# Mutating a nanobody against a Flavobacteriales DUF3127 protein

The starting design is a nanobody (VHH) with no reliably predicted position on its target, a DUF3127 domain-containing protein from Flavobacteriales. All structures and binding outcomes here are computed predictions, and none comes from an assay.

Target sequence: MKNLEATGTIVRVLETEVRGENQFKTRKVHLKTEEEYPQTIELQFTQGNVTLLDGKKEGDKVKITYNLKGKEYTKDGNPLVFNTLQGWKIEKLA

Starting design: QVQLQESGGGLVQAGGSLRLSCAASGSISSDTVLGWYRQAPGKQRELVAVILDTQTKYADSVKGRFTISRDNAKNTVYLQMDSLRPEDTAVYYCNAFTYGRGAVDYWGQGTQVTVSS

Folding the sequences together gives this model.
């Protein structure tokens, strides 16, 4: 999957979450996209990339570079797919 | 190695609520799907709800009444069950499953939920 970019205004930056004994870090941001029918999307930053959201706040206009990630879970005939927008770069535009 | 332990089951009147908890011991990766399944007497075990990170999916029969969530700090997954019906009576099992290389499937021992009319 090629890297993708989303431009918009930050709605909120969530707190960093730490999971499990290996202390895996994730941090999420909600972005209202810049388009005729705006969408609020959730992007996730992991591990060292969680610090890229330091200093970012509601109202910041940003461009986030991300990967579209998917995981398939099939058990007992129940095919489920989980999609994630994984950010790895963020640039404040204004 | 992951061990799962359910709690919070019991007897409740129809229309009532229960909250199930599943405590995990050991490391659970970001690739782990956590979930709840249930088995009523004489029936096959069925999926109730699953969560991967913050994304959730539900069986149609419980959608709008049950909520799955997780507390990463406590390494615990929950099932909030509202508007309970007698048809929800079953043993509820917690499940942890990793997809891909080294896929592993862990099950708890189950907790009984009984909904009386």
């Amino acid at each position: 999957m090629k890297n993708l970019e989303a431009t918009g205004t930050i709605v909120r930056v969530l707190e960093t979450e730490v999971r499990g004994e290996n202390q895996f870090k994730t941090r999420k941001v909600h972005l209202k996209t810049e388009e005729e029918y705006p969408q609020t999307i959730e992007l996730q930053f992991t591990q060292g990339n969680v610090t890229l959201l330091d200093g970012k706040k509601e109202g910041d206009k940003v461009k986030i570079t991300y990967n579209l990630k998917g995981k398939e879970y099939t058990k007992d005939g129940n095919p489920l797919v989980f999609n994630t927008l994984q950010g790895w770069k963020i640039e404040k535009l204004a | 190695q992951v061990q799962l332990q359910e709690s919070g089951g019991g007897l409740v009147q129809a229309g009532g609520s229960l909250r199930l908890s599943c405590a995990a011991s050991g490391s659970i990766s970001s690739d782990t799907v956590l979930g709840w399944y249930r088995q009523a007497p004489g029936k096959q075990r069925e999926l109730v709800a699953v969560i991967l990170d913050t994304q959730t999916k539900y069986a149609d029969s419980v959608k709008g009444r049950f909520t799955i969530s997780r507390d990463n700090a406590k390494n615990t997954v929950y099932l909030q069950m509202d508007s309970l019906r007698p048809e929800d009576t079953a043993v509820y099992y917690c499940n942890a499953f990793t997809y891909g290389r080294g896929a592993v499937d862990y099950w708890g021992q189950g907790t009984q939920v009984t909904v009386s009319s």

Residues are numbered sequentially along each chain, without an antibody numbering scheme. Mutations are always in the binder, and each candidate is built on and compared with the baseline, the best design so far.

## Gln55 to Tyr and Tyr99 to Leu

Q: How do Gln55 to Tyr in CDR2 and Tyr99 to Leu in CDR3 affect the binder?

A: It is predicted to underperform the baseline. One mutation adds an aromatic ring and the other removes one, but neither design settles on the target, so contacts cannot explain the decline.

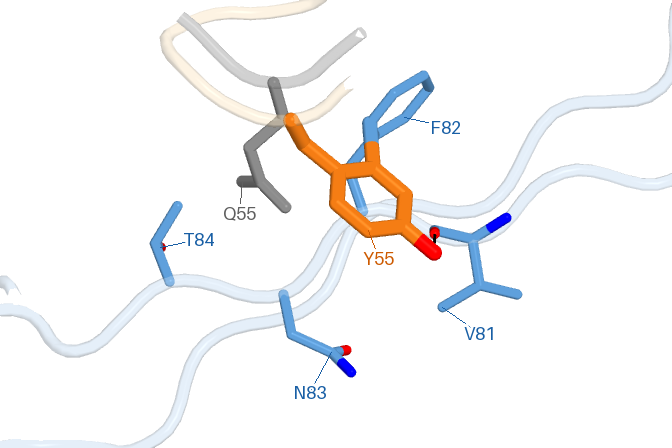
Gln55 to Tyr is shown with target Val81, Phe82, Asn83 and Thr84, with the old side chain gray, the new one orange and target residues blue. Dashes in these pictures mark polar contacts in a single prediction; the text goes by what most predictions agree on, which may be fewer bonds.

## Leu52 to Ala and Asn95 to Pro

Q: With Leu52 to Ala in CDR2 and Asn95 to Pro in CDR3, would binding get stronger?

A: No, it is predicted to weaken. Alanine offers less nonpolar surface and proline restricts the backbone. The binder's placement remains uncertain, leaving the cause open.

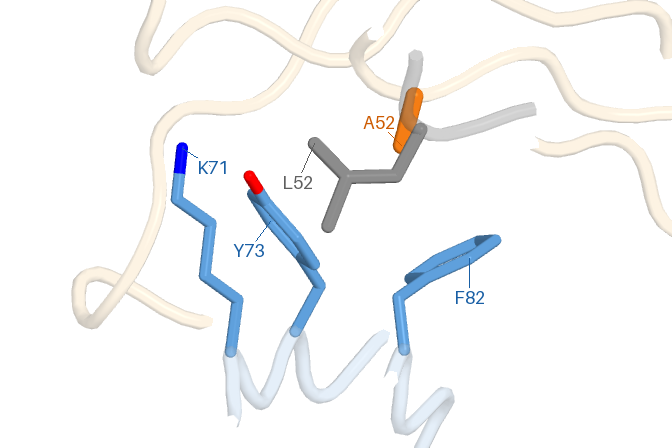
Leu52 to Ala is shown with target Lys71, Tyr73 and Phe82.

## Leu52 to Phe

Q: Suppose Leu52 in CDR2 becomes Phe. Is this a poorer binder?

A: No, it is predicted to be a far better one. The binder now has a defined position, with Phe52 against target Lys71 and Phe82. Its broad ring plausibly suits both the lysine's hydrocarbon stem and the neighboring aromatic ring. This candidate becomes the baseline.

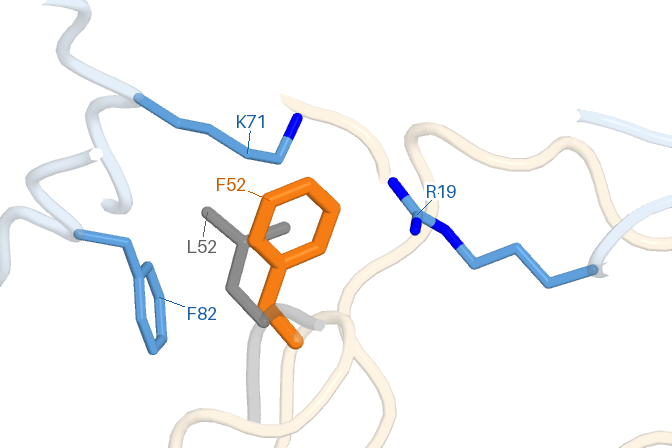
Leu52 to Phe is shown with target Arg19, Lys71 and Phe82.

## Ile28 to Thr and Lys57 to Thr

Q: How does the binder fare with Ile28 to Thr in CDR1 and Lys57 to Thr in CDR2?

A: It is predicted to fall far below the baseline. Ile28 makes a backbone-to-backbone hydrogen bond with target Glu21, while Lys57 lies along target Leu80 and Phe82 and hydrogen-bonds to the Val81 backbone. The mutant has no dependable placement. Threonine may be too short to replace the lysine, though either mutation could be responsible.

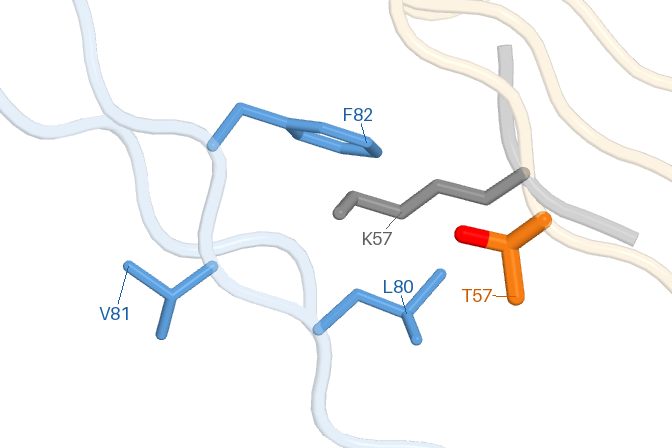
Lys57 to Thr is shown with target Leu80, Val81 and Phe82.

## Ile28 to Arg and Gln55 to Leu

Q: Would Ile28 to Arg together with Gln55 to Leu strengthen binding?

A: No, predicted binding weakens sharply. In the baseline, Ile28 bonds to the target's Glu21 backbone, and Gln55 touches target Phe82 and hydrogen-bonds to the Asn83 backbone. The mutant's position becomes uncertain. Leucine cannot make glutamine's side-chain hydrogen bonds, but the added arginine may also matter.

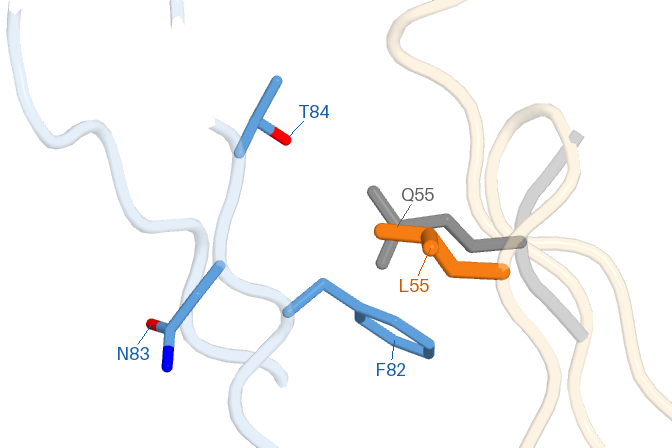
Gln55 to Leu is shown with target Phe82, Asn83 and Thr84.

## Phe97 to Met and Tyr99 to Thr

Q: Suppose CDR3 carries Phe97 to Met and Tyr99 to Thr. Is the binder poorer?

A: Yes, it is predicted to be poorer. Met97 keeps phenylalanine's contacts with target Tyr73 and Lys75. Thr99 touches target Tyr73 but gives up tyrosine's packing and hydrogen bond with Glu72. Binder Tyr37 also loses its hydrogen bond to target Tyr73. These losses may outweigh a new salt bridge between binder Asp31 and target Lys71.

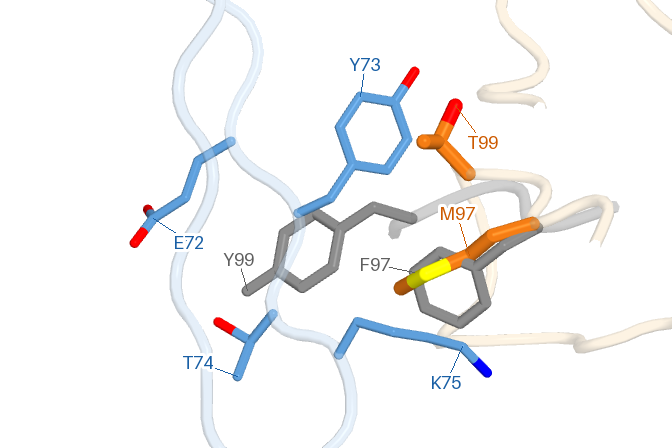
Phe97 to Met and Tyr99 to Thr are shown with target Glu72, Tyr73, Thr74 and Lys75.

## Ser30 to Asp and Tyr99 to Glu

Q: What is the effect of Ser30 to Asp in CDR1 with Tyr99 to Glu?

A: The binder is predicted to outperform the baseline. Asp30 keeps serine's backbone hydrogen bond to target Arg19 and its contacts with Arg19 and Phe24. Glu99 shifts from target Glu72 to Tyr73 and Thr74, hydrogen-bonding to the threonine's side chain and backbone. Binder Asp31 also gains a salt bridge with target Lys71. The bonds to Thr74 may help, although neither mutation is tested alone. Both enter the baseline.

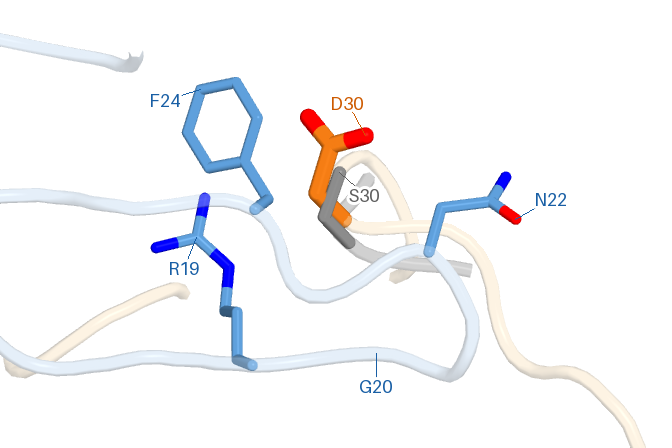
Ser30 to Asp is shown with target Arg19, Gly20, Asn22 and Phe24.

## Ile28 to Met and Phe52 to Ile

Q: If the binder carried Ile28 to Met and Phe52 to Ile, would it bind more tightly?

A: No, it is expected to bind much more weakly. Ile28 only grazes target Gly20 and Glu21 here, and Met28 has no persistent contact. Ile52 keeps target Phe82 but trades Lys71 for Tyr73. A branched side chain may fit less well than a flat ring.

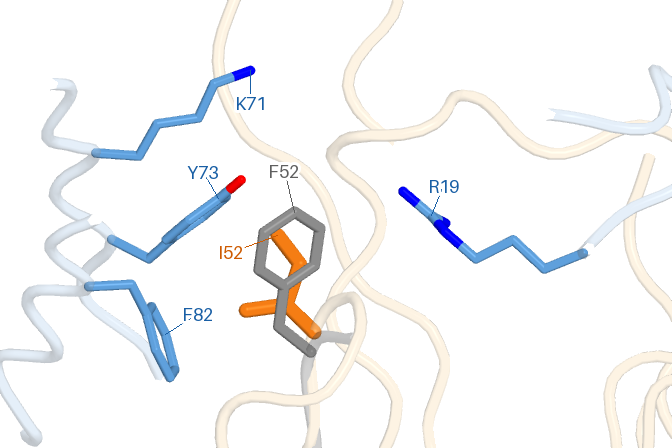
Phe52 to Ile is shown with target Arg19, Lys71, Tyr73 and Phe82.

## Phe52 to Leu

Q: Suppose Phe52 returns to Leu. Does that make a poorer binder?

A: Yes, a far poorer one in the prediction. Leucine still reaches target Lys71 and Phe82, though binder Asp31 loses its salt bridge with Lys71. This single mutation suggests that touching the same residues is not enough, and that the ring's size and shape matter.

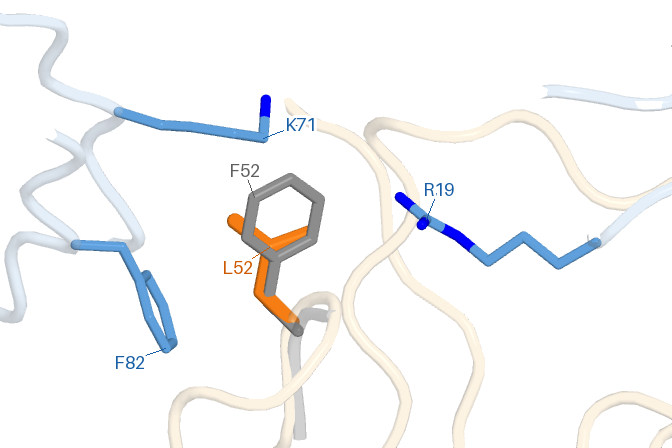
Phe52 to Leu is shown with target Arg19, Lys71 and Phe82.

## Phe52 to Pro

Q: How does Phe52 to Pro compare with the baseline?

A: It is predicted to do far worse. The ring against target Lys71 and Phe82 is gone, and the binder has no clear placement. Proline probably lacks the reach and may also distort CDR2.

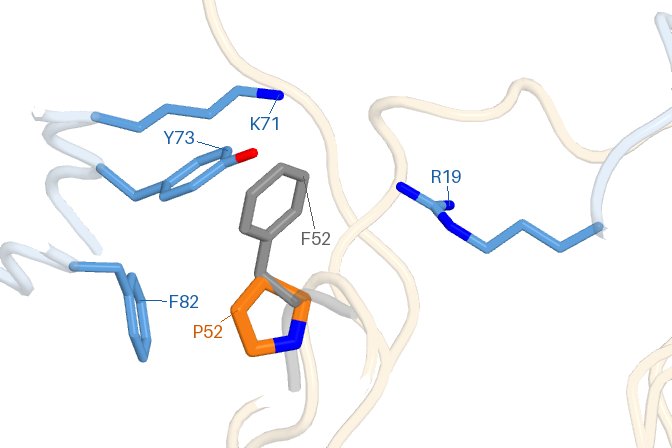
Phe52 to Pro is shown with target Arg19, Lys71, Tyr73 and Phe82.

## Gly26 to Val and Gln55 to Asn

Q: Would Gly26 to Val in CDR1 and Gln55 to Asn improve binding?

A: No, predicted binding drops greatly. Position 26 has no lasting target contact either way. Asn55 still touches target Phe82 but loses glutamine's hydrogen bonds to Thr84 and the Asn83 backbone, perhaps because it is shorter. Binder Asp30 also loses its backbone bond to target Arg19, so valine may be disturbing CDR1.

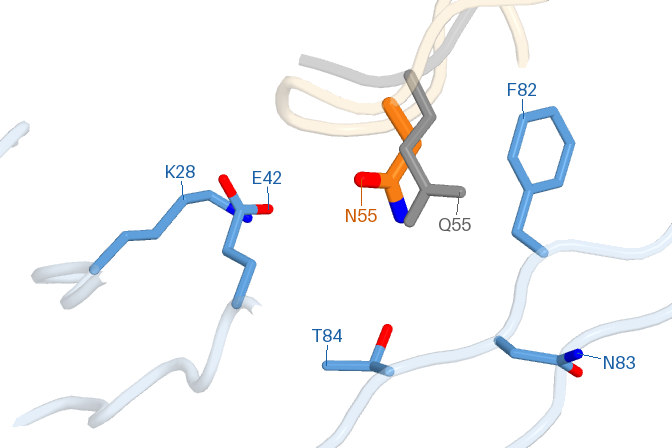
Gln55 to Asn is shown with target Lys28, Glu42, Phe82, Asn83 and Thr84.

## Phe52 to Pro and Gln55 to Gly

Q: With both Phe52 to Pro and Gln55 to Gly, is the binder poorer?

A: Yes, it is predicted to be far poorer, and it finds no settled position. Both original side chains touch target Phe82, and Gln55 also bonds to target Asn83 and Thr84. Proline alone already causes a large predicted loss, so glycine's share is unknown.

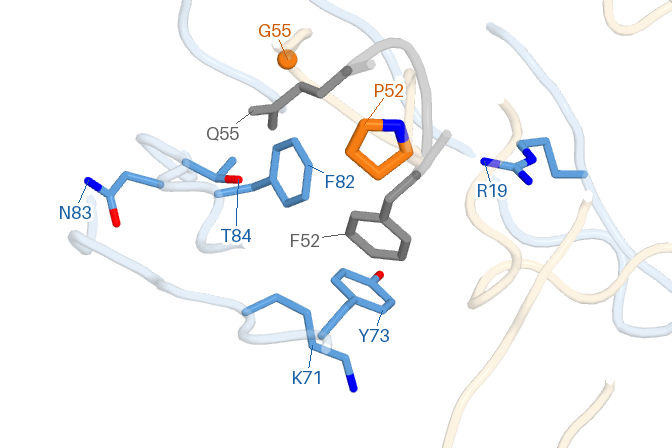
Phe52 to Pro and Gln55 to Gly are shown with target Arg19, Lys71, Tyr73, Phe82, Asn83 and Thr84.

## Ser29 to Leu and Phe97 to Tyr

Q: How do Ser29 to Leu in CDR1 and Phe97 to Tyr affect the binder?

A: It is predicted to surpass the baseline. Ser29 has no regular partner, whereas Leu29 rests against target Asn22, and binder Asp30 gains packing and hydrogen bonds there too. Tyr97 keeps a ring against target Tyr73 and Lys75. Binder Asp31 loses its salt bridge to target Lys71, so that bridge appears dispensable. A closer fit around Asn22 may explain the gain, but the mutations cannot be separated. Both are carried forward.

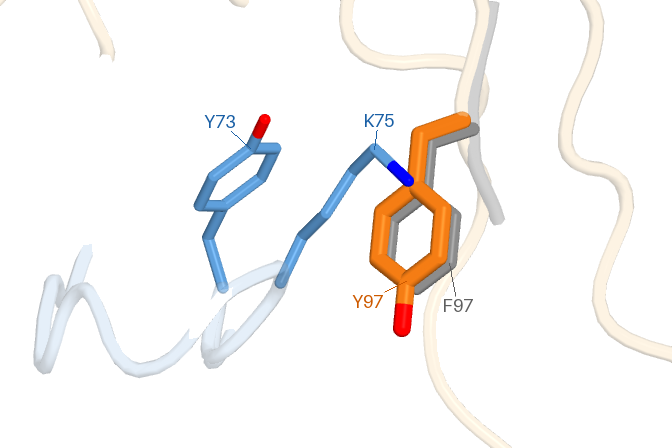
Phe97 to Tyr is shown with target Tyr73 and Lys75.

## Ser27 to Tyr and Phe52 to Lys

Q: Would Ser27 to Tyr in CDR1 with Phe52 to Lys give stronger binding?

A: No, the prediction is for much weaker binding. Tyr27 exchanges serine's hydrogen bond to target Glu21 for contact with Asn22, while binder Ile28 and Leu29 lose their respective links to those residues. Lys52 still touches target Lys71 and Phe82, but replaces a ring with a positive charge beside another lysine. Either change could contribute.

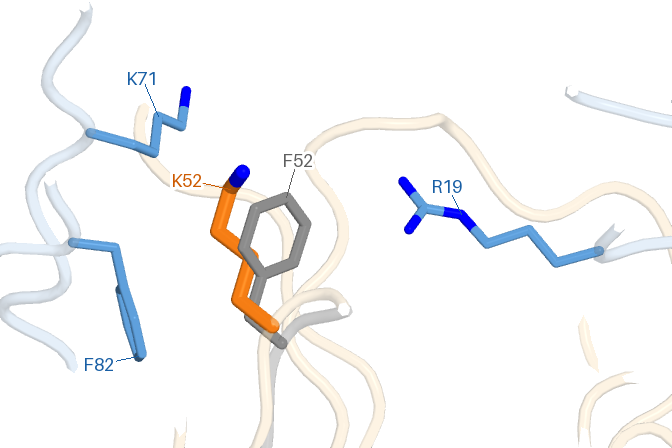
Phe52 to Lys is shown with target Arg19, Lys71 and Phe82.

## Phe52 to Met and Asp105 to Val

Q: Suppose Phe52 becomes Met and Asp105 in CDR3 becomes Val. Is the binder poorer?

A: Yes, far poorer by prediction. Met52 retains contact with target Lys71 and Phe82, but is flexible and not aromatic. Val105 loses aspartate's salt bridge with target Lys75 and gains no stable partner. CDR1 contacts also rearrange, so several causes are plausible.

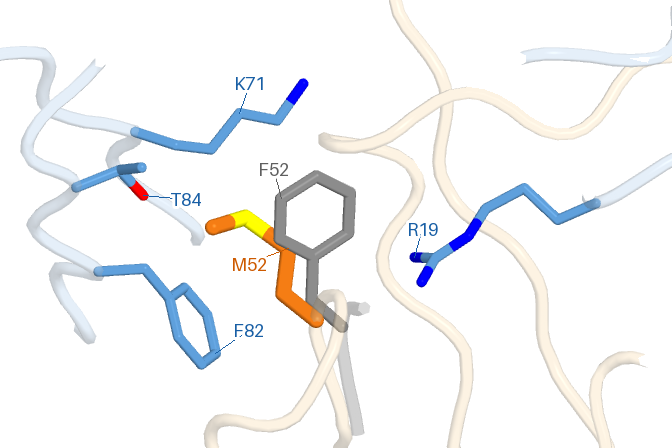
Phe52 to Met is shown with target Arg19, Lys71, Phe82 and Thr84.

## Phe52 to Gly and Lys57 to Thr

Q: How does the binder fare with Phe52 to Gly and Lys57 to Thr?

A: It is predicted to trail the baseline by a wide margin. Phe52 and Lys57 both lie against target Phe82, and Lys57 also engages target Leu80 and the Val81 backbone. Shortening both probably strips away much of the grip on this strand, and no reliable placement remains.

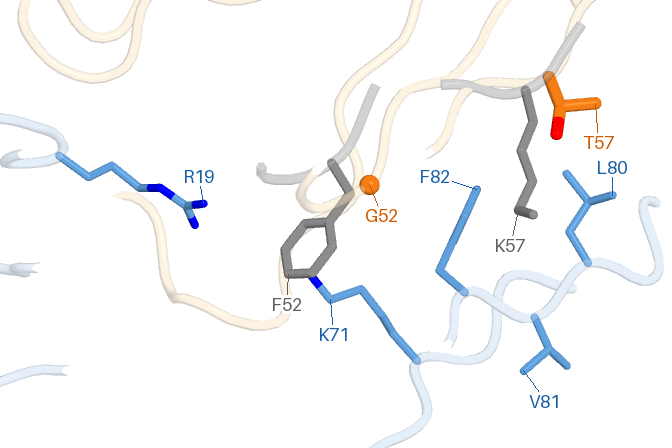
Lys57 to Thr and Phe52 to Gly are shown with target Arg19, Lys71, Leu80, Val81 and Phe82.

## Asp30 to Tyr

Q: If the binder carried Asp30 to Tyr, would binding get stronger?

A: No, predicted binding stays about the same. Tyr30 keeps the backbone hydrogen bond to target Arg19 and the contact with Phe24. It drops the packing against Arg19, and both it and binder Leu29 lose touch with target Asn22. Neither a negative charge here nor the Asn22 contacts seem essential, though the ring may compensate. The baseline keeps Asp30.

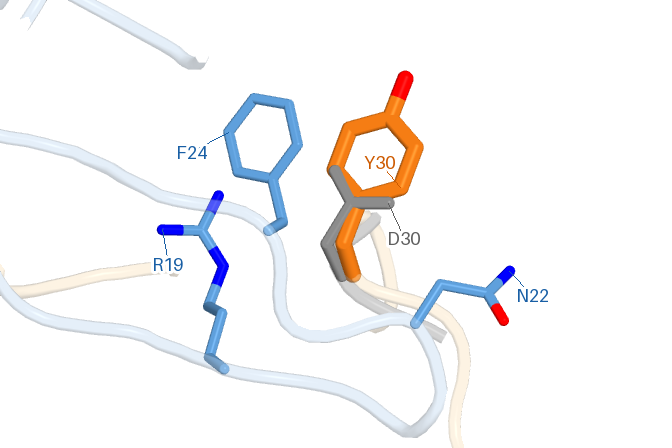
Asp30 to Tyr is shown with target Arg19, Asn22 and Phe24.

## Thr54 to Ser

Q: Suppose Thr54 in CDR2 becomes Ser. Is this a poorer binder?

A: No, it is predicted to be about as good as before. Thr54 rests against target Lys28, while serine only brushes target Lys28 and Glu42. The lost methyl group apparently contributes little. The baseline keeps Thr54.

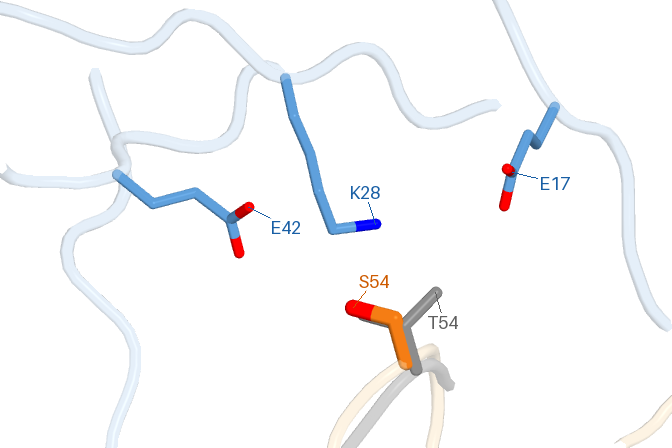
Thr54 to Ser is shown with target Glu17, Lys28 and Glu42.

## The resulting design

The best design carries Ser29 to Leu, Ser30 to Asp, Leu52 to Phe, Phe97 to Tyr and Tyr99 to Glu. It is predicted to bind far better than the start, with a confidently modelled interface.

Final design: QVQLQESGGGLVQAGGSLRLSCAASGSILDDTVLGWYRQAPGKQRELVAVIFDTQTKYADSVKGRFTISRDNAKNTVYLQMDSLRPEDTAVYYCNAYTEGRGAVDYWGQGTQVTVSS

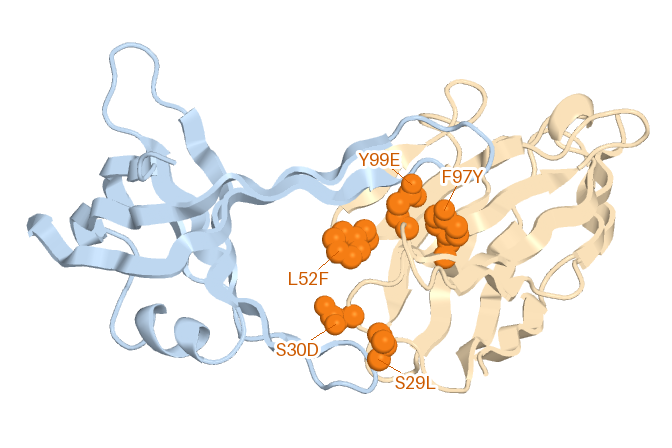
The whole final complex is shown with the target pale blue, the binder pale orange and side chains that differ from the start as orange spheres.

## What this target wants from a binder

The predictions most clearly favor phenylalanine at binder position 52, against target Lys71 and Phe82. Every candidate that replaces it is far worse in predicted binding, although only leucine and proline are tested alone and no other aromatic residue is tried.

Nearby, the predictions favor long side chains that both pack and hydrogen-bond along the target's Leu80 to Thr84 strand, as binder Gln55 and Lys57 do. That evidence comes from paired mutations. Binder Asp53 forms salt bridges with target Arg19 and Lys28 but is untested.

In CDR3, the favored design has an aromatic ring at 97 against target Tyr73 and Lys75, Glu99 accepting hydrogen bonds from target Thr74, and Asp105 paired with target Lys75. CDR1 holds the target's Arg19 to Phe24 stretch partly through backbone bonds from binder positions 28 and 30, with Leu29 against target Asn22.

The predictions tolerate Asp or Tyr at binder position 30 and Thr or Ser at 54. They argue against removing the ring at 52 and, less directly, against shortening 55 or 57, giving up the hydrogen bonds at 55, or removing the charge at 105.